A binder for this site on a PIN domain-containing protein from Moraxellaceae faced a mixed chemical problem. Nonpolar side chains on the target's helices lay beside charged loops and exposed backbone groups. Covering the former sheds water favorably, but covering the latter carries a cost unless the binder replaces their hydrogen bonds. All structures and binding changes described here were computed, and none was confirmed by measurement.

The target sequence: MYLLDTHIVIWLAQEPQKLNERLKALLLNKSIKVYFSTVNLWEVAIKKALGKADFDIDVKLLYQHLIENWYVQLPVLSRHCLLVQNLPLYHKDPFDKLIIAQTMSENFTLITKDTIIPQYPNLKLF

The starting 91-residue minibinder: MEEEAREKRRIVERFLRLARLVKRPLRDPDLPDEKRLAFASLGFSIRNLVRLFREYEENGNSEEYREKFLRYARRLEEKVARVLRELAEEQ

Backbone model:
């Protein structure tokens, strides 16, 4: 089972041509469960309010789009938050830390383009 | 100001008509899976443009919101052209 980071969520909604062919094949395989996190929605909402480029996205529409296209929501649970305290400090923003903790807690594989994330031990990456 | 608002509304209306044309292919069970991401994304982008237009109206004639709307609309025109070429090549 797979979890998307926020950058990938934005690409699949707005710029799917930026997804590589291996990832497109994964996302189109209906027998594979692909999750998005409630943290993805929160990150977009915050960064839109801050006026960040690439985040001119209505969060309600993004949520509806993900559900309509068969992505499964992973809610934030207490075990995810508790695991964050055990993560090494690699100068990651809090959204990335919580997404990493969710991925590890659920034994999912993270889909990301972030080059710093591979430094986490026992994190499965696509 | 009034003429500028009418021009932005015309842009939105044009994309809404295009959204209707994209909706039919997405309902086709024979649509190649590779194209589903592109058409779904196009539909999303058009709905998001409509939301940006409403934000522009709700925030007065703000230059910040005007620039966001127009930049998004230009990128969307490029996306529409790409998706329509892909559709024509498969027909």
């Amino acid at each position: 089972m797979y979890l998307l980071d926020t950058h990938i969520v934005i690409w699949l909604a707005q710029e799917p041509q930026k997804l590589n062919e291996r990832l497109k094949a994964l996302l189109l395989n209906k027998s594979i469960k692909v999750y998005f996190s409630t943290v993805n929605l929160w990150e977009v909402a915050i960064k839109k309010a801050l006026g960040k480029a690439d985040f001119d996205i209505d969060v309600k529409l993004l949520y509806q789009h993900l559900i309509e296209n068969w992505y499964v929501q992973l809610p934030v649970l207490s075990r995810h938050c508790l695991l964050v305290q055990n993560l090494p400090l690699y100068h990651k923003d809090p959204f990335d830390k919580l997404i990493i903790a969710q991925t590890m807690s659920e034994n999912f594989t993270l889909i990301t383009k972030d080059t710093i994330i591979p430094q986490y031990p026992n994190l499965k990456l696509f | 100001m009034e003429e500028e608002a009418r021009e932005k509304r015309r842009i939105v209306e044009r994309f809404l008509r295009l959204a209707r044309l994209v909706k039919r292919p997405l309902r086709d069970p024979d649509l190649p899976d590779e194209k589903r991401l592109a058409f779904a994304s196009l539909g999303f982008s058009i709905r998001n443009l409509v939301r940006l237009f409403r934000e522009y109206e709700e925030n007065g004639n703000s230059e910040e919101y005007r620039e966001k709307f127009l930049r998004y609309a230009r990128r969307l025109e490029e996306k529409v052209a790409r998706v329509l070429r892909e559709l024509a090549e498969e027909q």

The binder's second helix crossed the site, presenting L37, S41, F44 and N48, while its third helix contributed K68, Y72, K79 and R82. Each step altered the parent, meaning the best design so far, and was compared with it.

In step 1, E2S+E13R+E34V+S41G probably left the binder holding the target far less tightly, according to the prediction. Binder S41 had hydrogen-bonded to the backbone of target A13 and Q14 and rested on P16, whereas glycine only grazed that surface. V34 gained packing on target L28, and positions 2 and 13 made no steady contact. Lost packing at 41 and glycine's poor helix propensity were plausible causes, though neither was isolated.

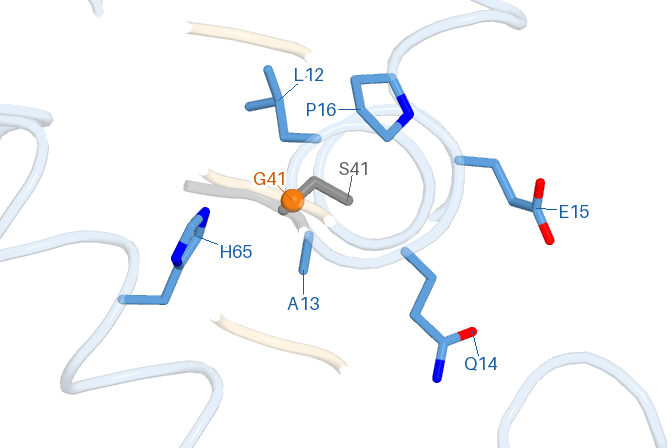
S41G near target A13, Q14 and P16, with the old side chain gray, the new one orange and target residues blue. These views use one predicted model apiece and draw its polar contacts as dashes; the discussion ignores those that don't recur across predictions.

In step 2, the predicted effect of L37Q+F44Y+R47A+E55Q was to reduce binding sharply. No reliable pose emerged. In the parent, F44 lay against target A13, Q14, I57, L61, L62 and H65, L37 against K24 and L28, and R47 paired with E68. Adding polar groups to two nonpolar contacts while deleting a salt bridge offered several possible causes.

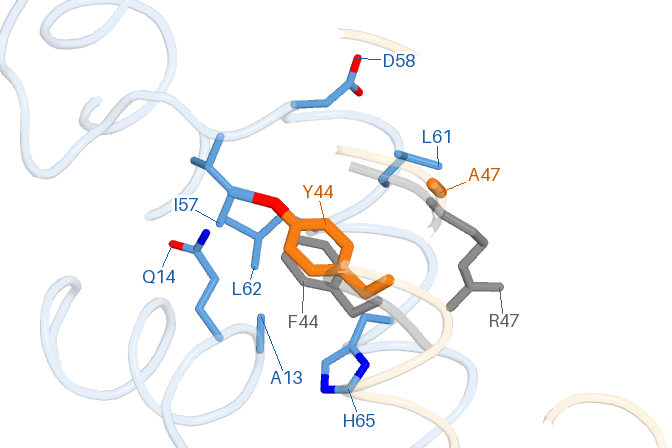
F44Y+R47A among target A13, I57, L61, L62 and H65.

In step 3, A40V+S45K+E55R moved predicted binding essentially nowhere, and the parent was kept. Binder K45 reached the backbone of target Q14, while V40, like alanine, hardly met H65 and N69. R55 gave up the salt bridge to target K48 but also removed a negative charge near D58. The gains and losses may have cancelled.

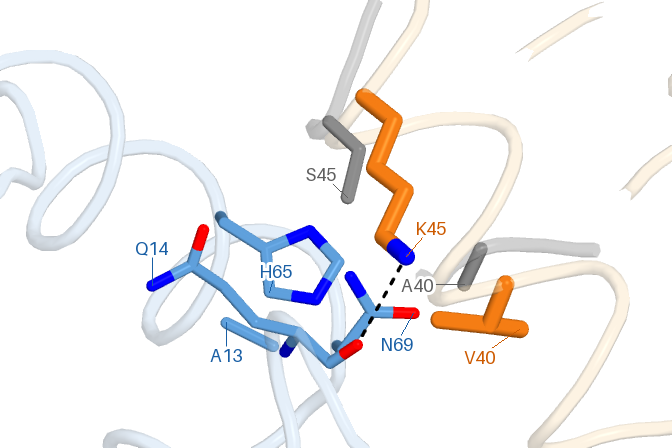
S45K+A40V beside target A13, Q14, H65 and N69.

In step 4, with the parent as baseline, L37I+F44T+R51Y+R82Q lowered predicted affinity greatly. The complex could not be modelled with confidence. Threonine is probably too short to span the surface that binder F44 covered, and the variant also lost the arginines that had engaged target D58 and Q17.

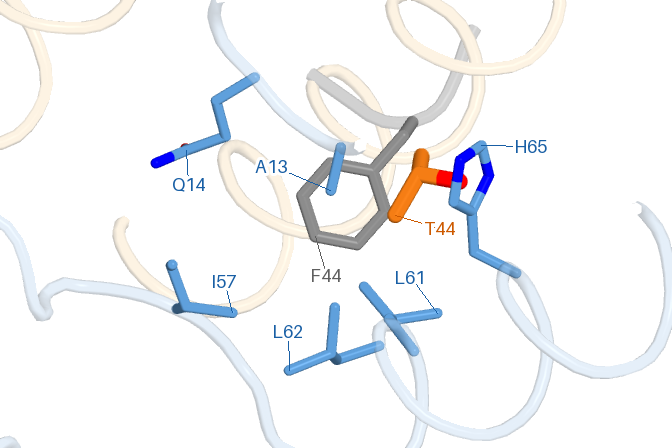
F44T laid onto the parent's pose, with target I57, L61, L62 and H65.

In step 5, the model's verdict on K79Y was practically unaltered binding. On the binder's third helix, lysine had hydrogen-bonded to the backbone of target Q14, and tyrosine instead lay against P16 and Q17. Neighboring binder R82 lost its hydrogen bond to Q17. Packing apparently made up for the polar contacts without exceeding them, so the parent stayed.

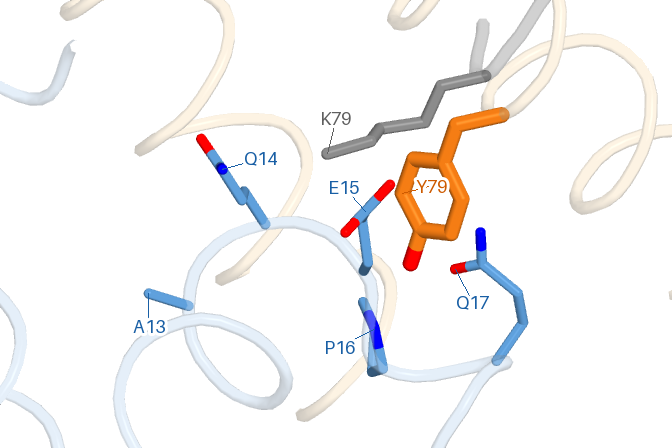
K79Y alongside target Q14, P16 and Q17.

In step 6, the affinity of E34M+L37I+F44E+L52F was estimated to be far below the parent's. No dependable pose was found. Binder positions 34 and 52 had touched the target only lightly, leaving E44 the chief suspect: a carboxylate would be costly to strip of water beside target I57, L61 and L62.

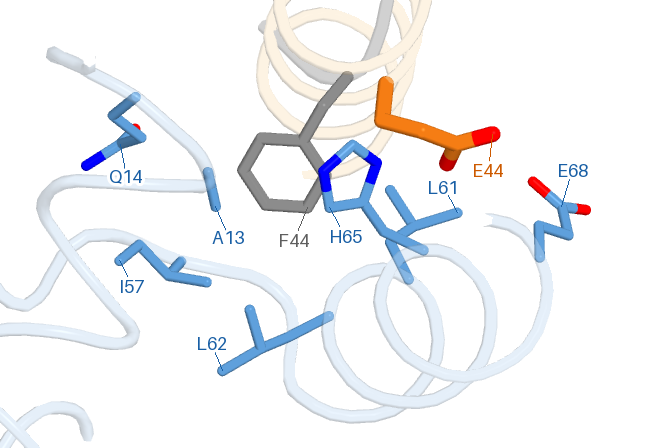
F44E superposed on the parent's pose, near target L61, L62, H65 and E68.

In step 7, A40M+S41L+K68I was predicted to leave the binder gripping much less tightly. Its placement became uncertain. Binder S41 had sat directly against the target backbone at A13 and Q14, where leucine may not have fitted. Methionine added bulk next door, and isoleucine removed a positive charge near target D56.

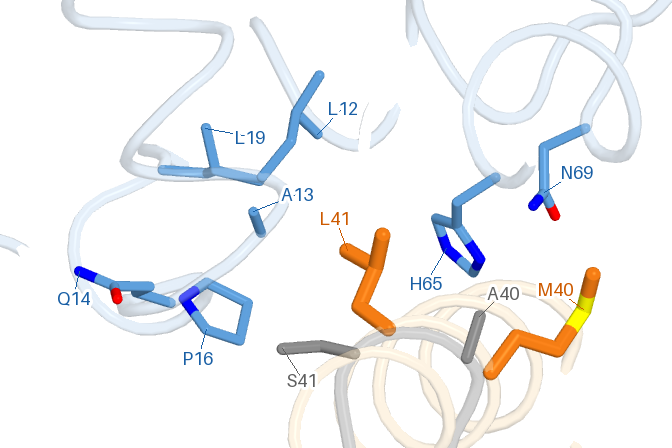
S41L+A40M with target A13, Q14, P16, H65 and N69.

In step 8, what S41R did to computed binding was to reduce it drastically. This single substitution on the second helix was enough to leave no credible pose. Serine had nestled against target A13, Q14 and P16, and a long, charged side chain there probably held the two proteins apart.

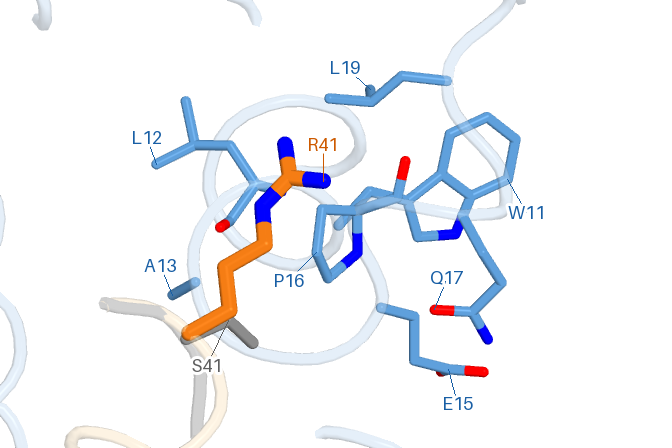
S41R placed on the parent's pose, among target L12, A13, E15 and P16.

In step 9, A38V+F44M+E55Q+K79R pushed predicted binding steeply downward. Binder M44 still touched target A13, L61, L62 and H65 but missed Q14 and I57. V38 gained packing on P16, while Q55 lost the salt bridge to K48 and R79 only brushed Q14. Binder S41, N48 and Y72 each lost a hydrogen bond. A flexible chain may have seated the helix less well than a flat ring, although the other substitutions could have contributed.

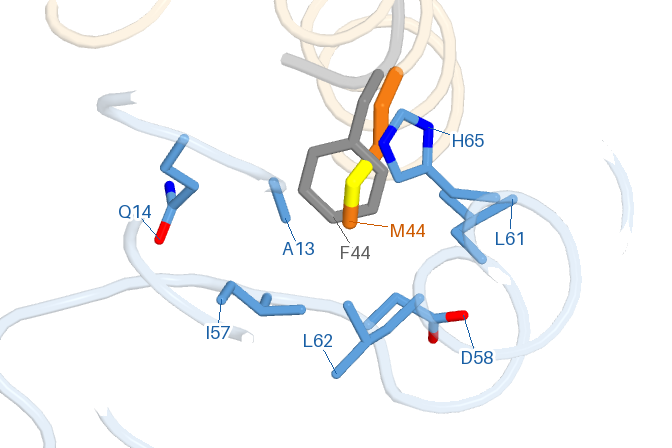
F44M against target A13, I57, L61, L62 and H65.

In step 10, L37I+A40Y+S41K+E55D lowered modelled affinity far below the parent's baseline. No trustworthy arrangement emerged. Lysine at binder position 41 likely met the same crowding as arginine, and tyrosine at 40 added a ring where alanine had lightly touched target H65 and N69.

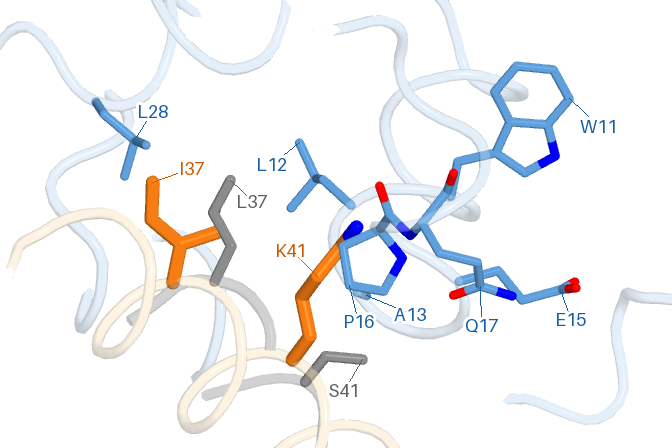
S41K+L37I overlaid on the parent's pose, with target A13, P16 and L28.

In step 11, the calculation for E34Q+L37Y+E55K indicated severely impaired binding. Binder Y37 reached target L12 and P16 and kept L28, but no longer touched K24, while Q34 remained marginal. K55 turned an attraction to target K48 into a like-charge encounter. Since arginine at 55 had been tolerated in step 3, charge reversal alone was an incomplete explanation. The larger ring may have shifted the helix, as binder S41 lost its bond to Q14.

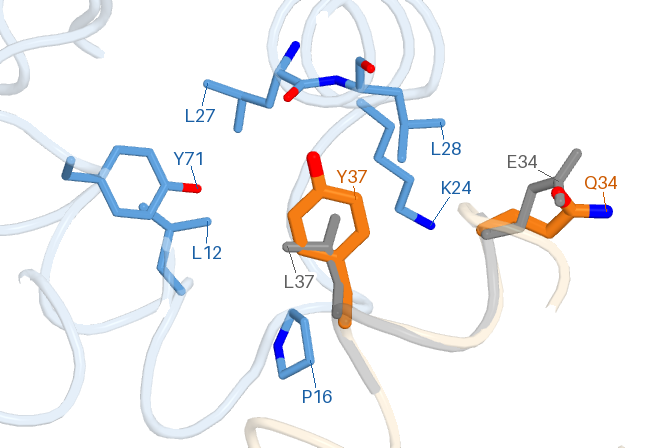
L37Y+E34Q near target L12, P16, K24 and L28.

In step 12, the affinity of S41Q+N48H+K68R was estimated to be much lower than the parent's. Binder Q41 bonded to the backbone of target Q14 but not A13. N48 had bonded to the backbone of both D56 and D58, and histidine kept only the latter. R68 formed a salt bridge with D56, while binder Y72 lost its hydrogen bond to Q14. Larger residues at 41 and 48 may have disturbed the close fit.

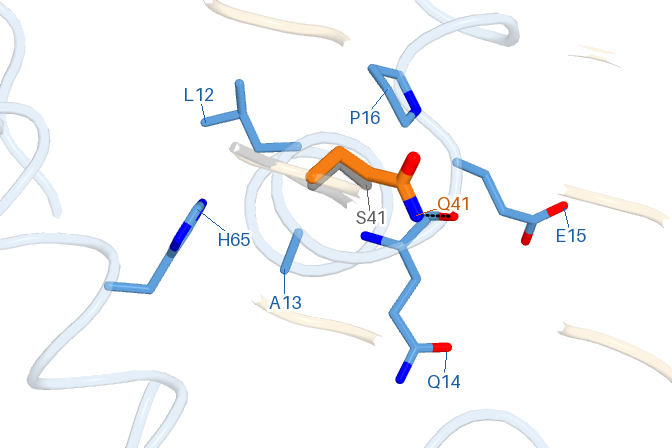
S41Q beside target A13, Q14 and P16.

In step 13, F44Q probably loosened the binder's hold a great deal, as modelled. Glutamine hydrogen-bonded to the backbone of target L61 and touched H65, but abandoned the rest of phenylalanine's patch. Made alone, this substitution showed that a new hydrogen bond at the center of the interface did not repay the loss of broad packing.

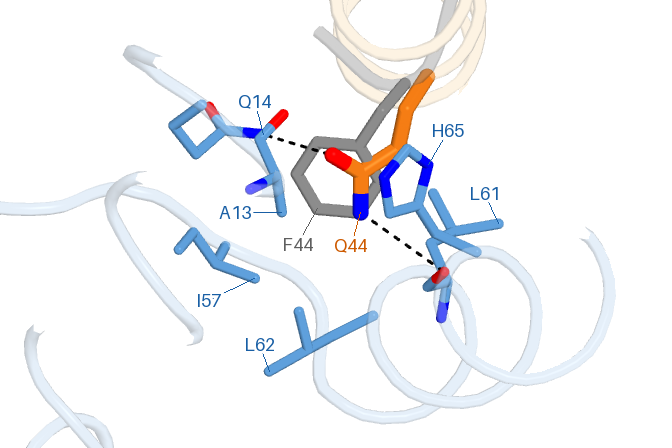
F44Q amid target A13, I57, L61, L62 and H65.

In step 14, the predicted effect of K68R was to improve binding, and the variant became the parent. On the third helix, lysine had merely rested against target D56, whereas arginine added a salt bridge, plausibly through its longer reach and broad guanidinium group. Elsewhere, binder E34 paired with target K24 and L37 left L28. The predicted loss in step 12 therefore probably arose from the accompanying substitutions.

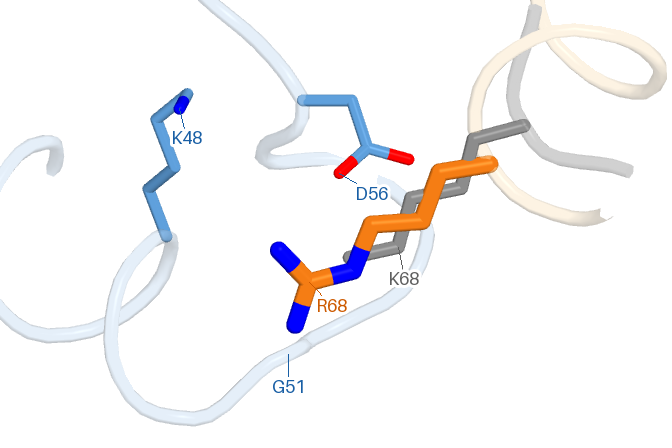
K68R with target K48, G51 and D56.

In step 15, R51N basically left computed binding where it was. The binder's salt bridge to target D58 became a hydrogen bond, and packing on that residue persisted. A neutral partner seemed sufficient there, perhaps because water weakens exposed ion pairs. The parent retained R51.

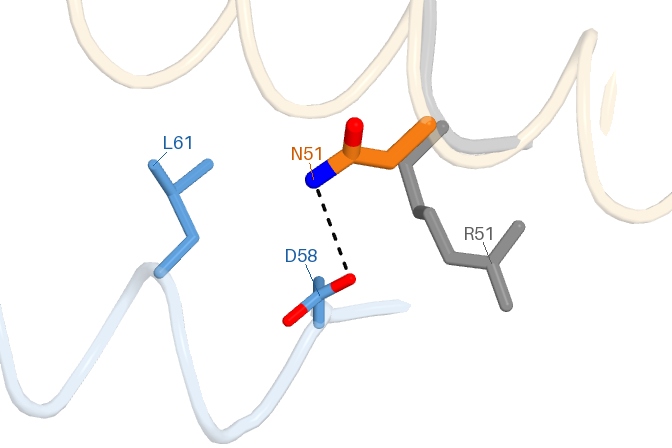
R51N next to target D58 and L61.

In step 16, relative to the parent, D33T+F44H+L52P+Y72Q lowered predicted affinity markedly. The pose could not be established. Histidine offered a smaller, more polar ring at binder position 44, proline threatened to break the second helix, and glutamine replaced the tyrosine that had both covered and hydrogen-bonded to target Q14. Any of these could have been responsible.

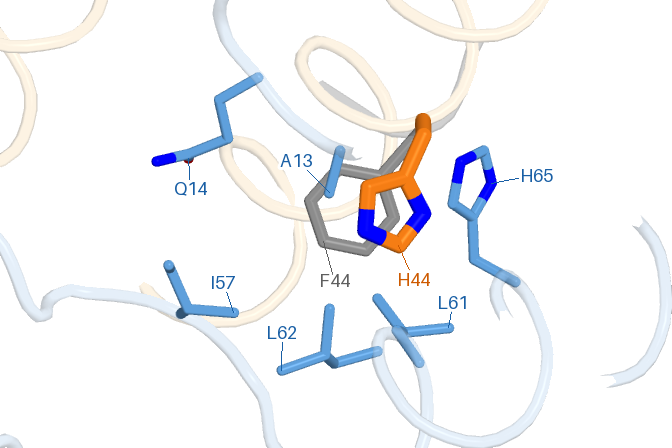
F44H set onto the parent's pose, among target I57, L61, L62 and H65.

In step 17, the model's result for L37M+A40S+S41A was improved binding, and all three were carried forward. Binder L37 had by then been packing only on target P16, and methionine spanned both P16 and L28. S40 stayed peripheral. A41 gave up serine's backbone hydrogen bonds but packed on Q14 and P16, suggesting that small size mattered more than the hydroxyl. No substitution could be credited individually.

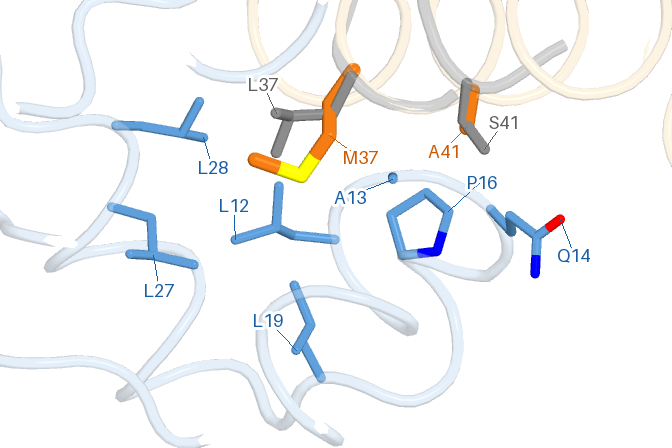
S41A+L37M against target Q14, P16 and L28.

In step 18, the affinity of K8T+E78A+K79I+E89A was estimated to be higher than the parent's, and the variant replaced it. Binder I79 exchanged a backbone hydrogen bond to target Q14 for packing on P16, and A78 met Q17, where glutamate had made no steady contact. Positions 8 and 89 stayed out of the interface, while binder D33 gained a salt bridge to target K30. Nonpolar cover of P16 and Q17 may have helped, although similar contacts from Y79 had brought no gain in step 5.

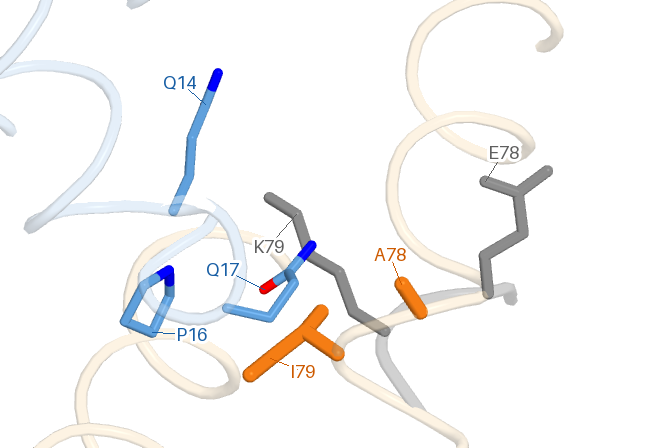
K79I+E78A near target Q14, P16 and Q17, with the old binder laid onto the new pose.

In step 19, F44E+R51M+R68H+R75K was predicted to leave the binder attached far less tightly. No convincing pose remained. Besides putting a charge into the nonpolar center, it replaced binder R51 and R68, both by then paired with target D56, and R75, which bridged E15 and D54.

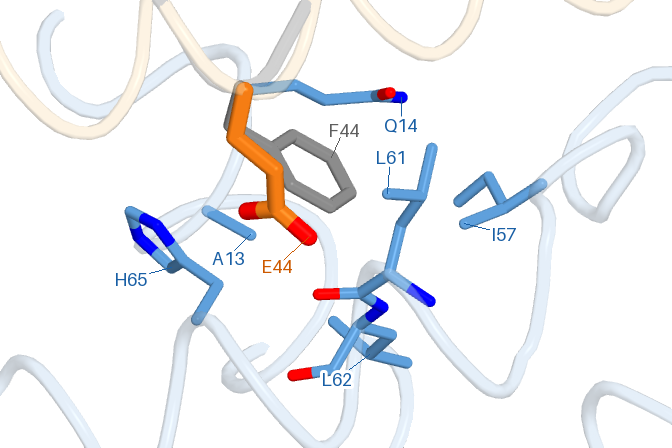
F44E laid over the parent's pose, with target A13, I57, L61 and L62.

The best design overall was that of step 18, carrying K8T+L37M+A40S+S41A+K68R+E78A+K79I+E89A. It had a confidently modelled interface and was predicted to bind far better than the starting design.

Its sequence: MEEEARETRRIVERFLRLARLVKRPLRDPDLPDEKRMAFSALGFSIRNLVRLFREYEENGNSEEYRERFLRYARRLEAIVARVLRELAAEQ

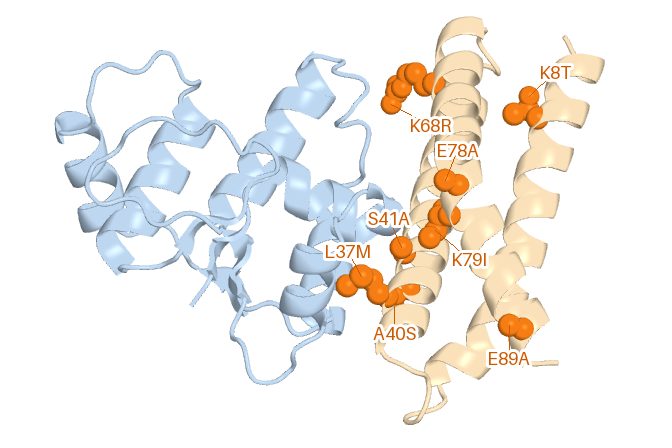
The whole final complex, with the target pale blue, the binder pale orange and side chains that differ from the start as orange spheres.

The predictions favored a binder built around phenylalanine at 44, covering target A13, Q14, I57, L61, L62 and H65, and a small residue, alanine or serine, at 41 beside Q14 and P16. Every variant that replaced F44 fared far worse, as did every one with glycine or a larger side chain at 41, although only F44Q and S41R were tested alone.

Around that center, the favored design used a flexible nonpolar chain at 37 to span target P16 and L28, and nonpolar residues at 78 and 79 against Q17 and P16. It kept binder N48 bonded to the backbone of target D56 and D58, and Y72 bonded to Q14. The target's acidic loops were met by arginines, with the clearest support for binder R68 opposite D56, while position 51 also accepted asparagine. Above all, the predictions argued against polarity at 44 and bulk at 41, which new contacts elsewhere never offset.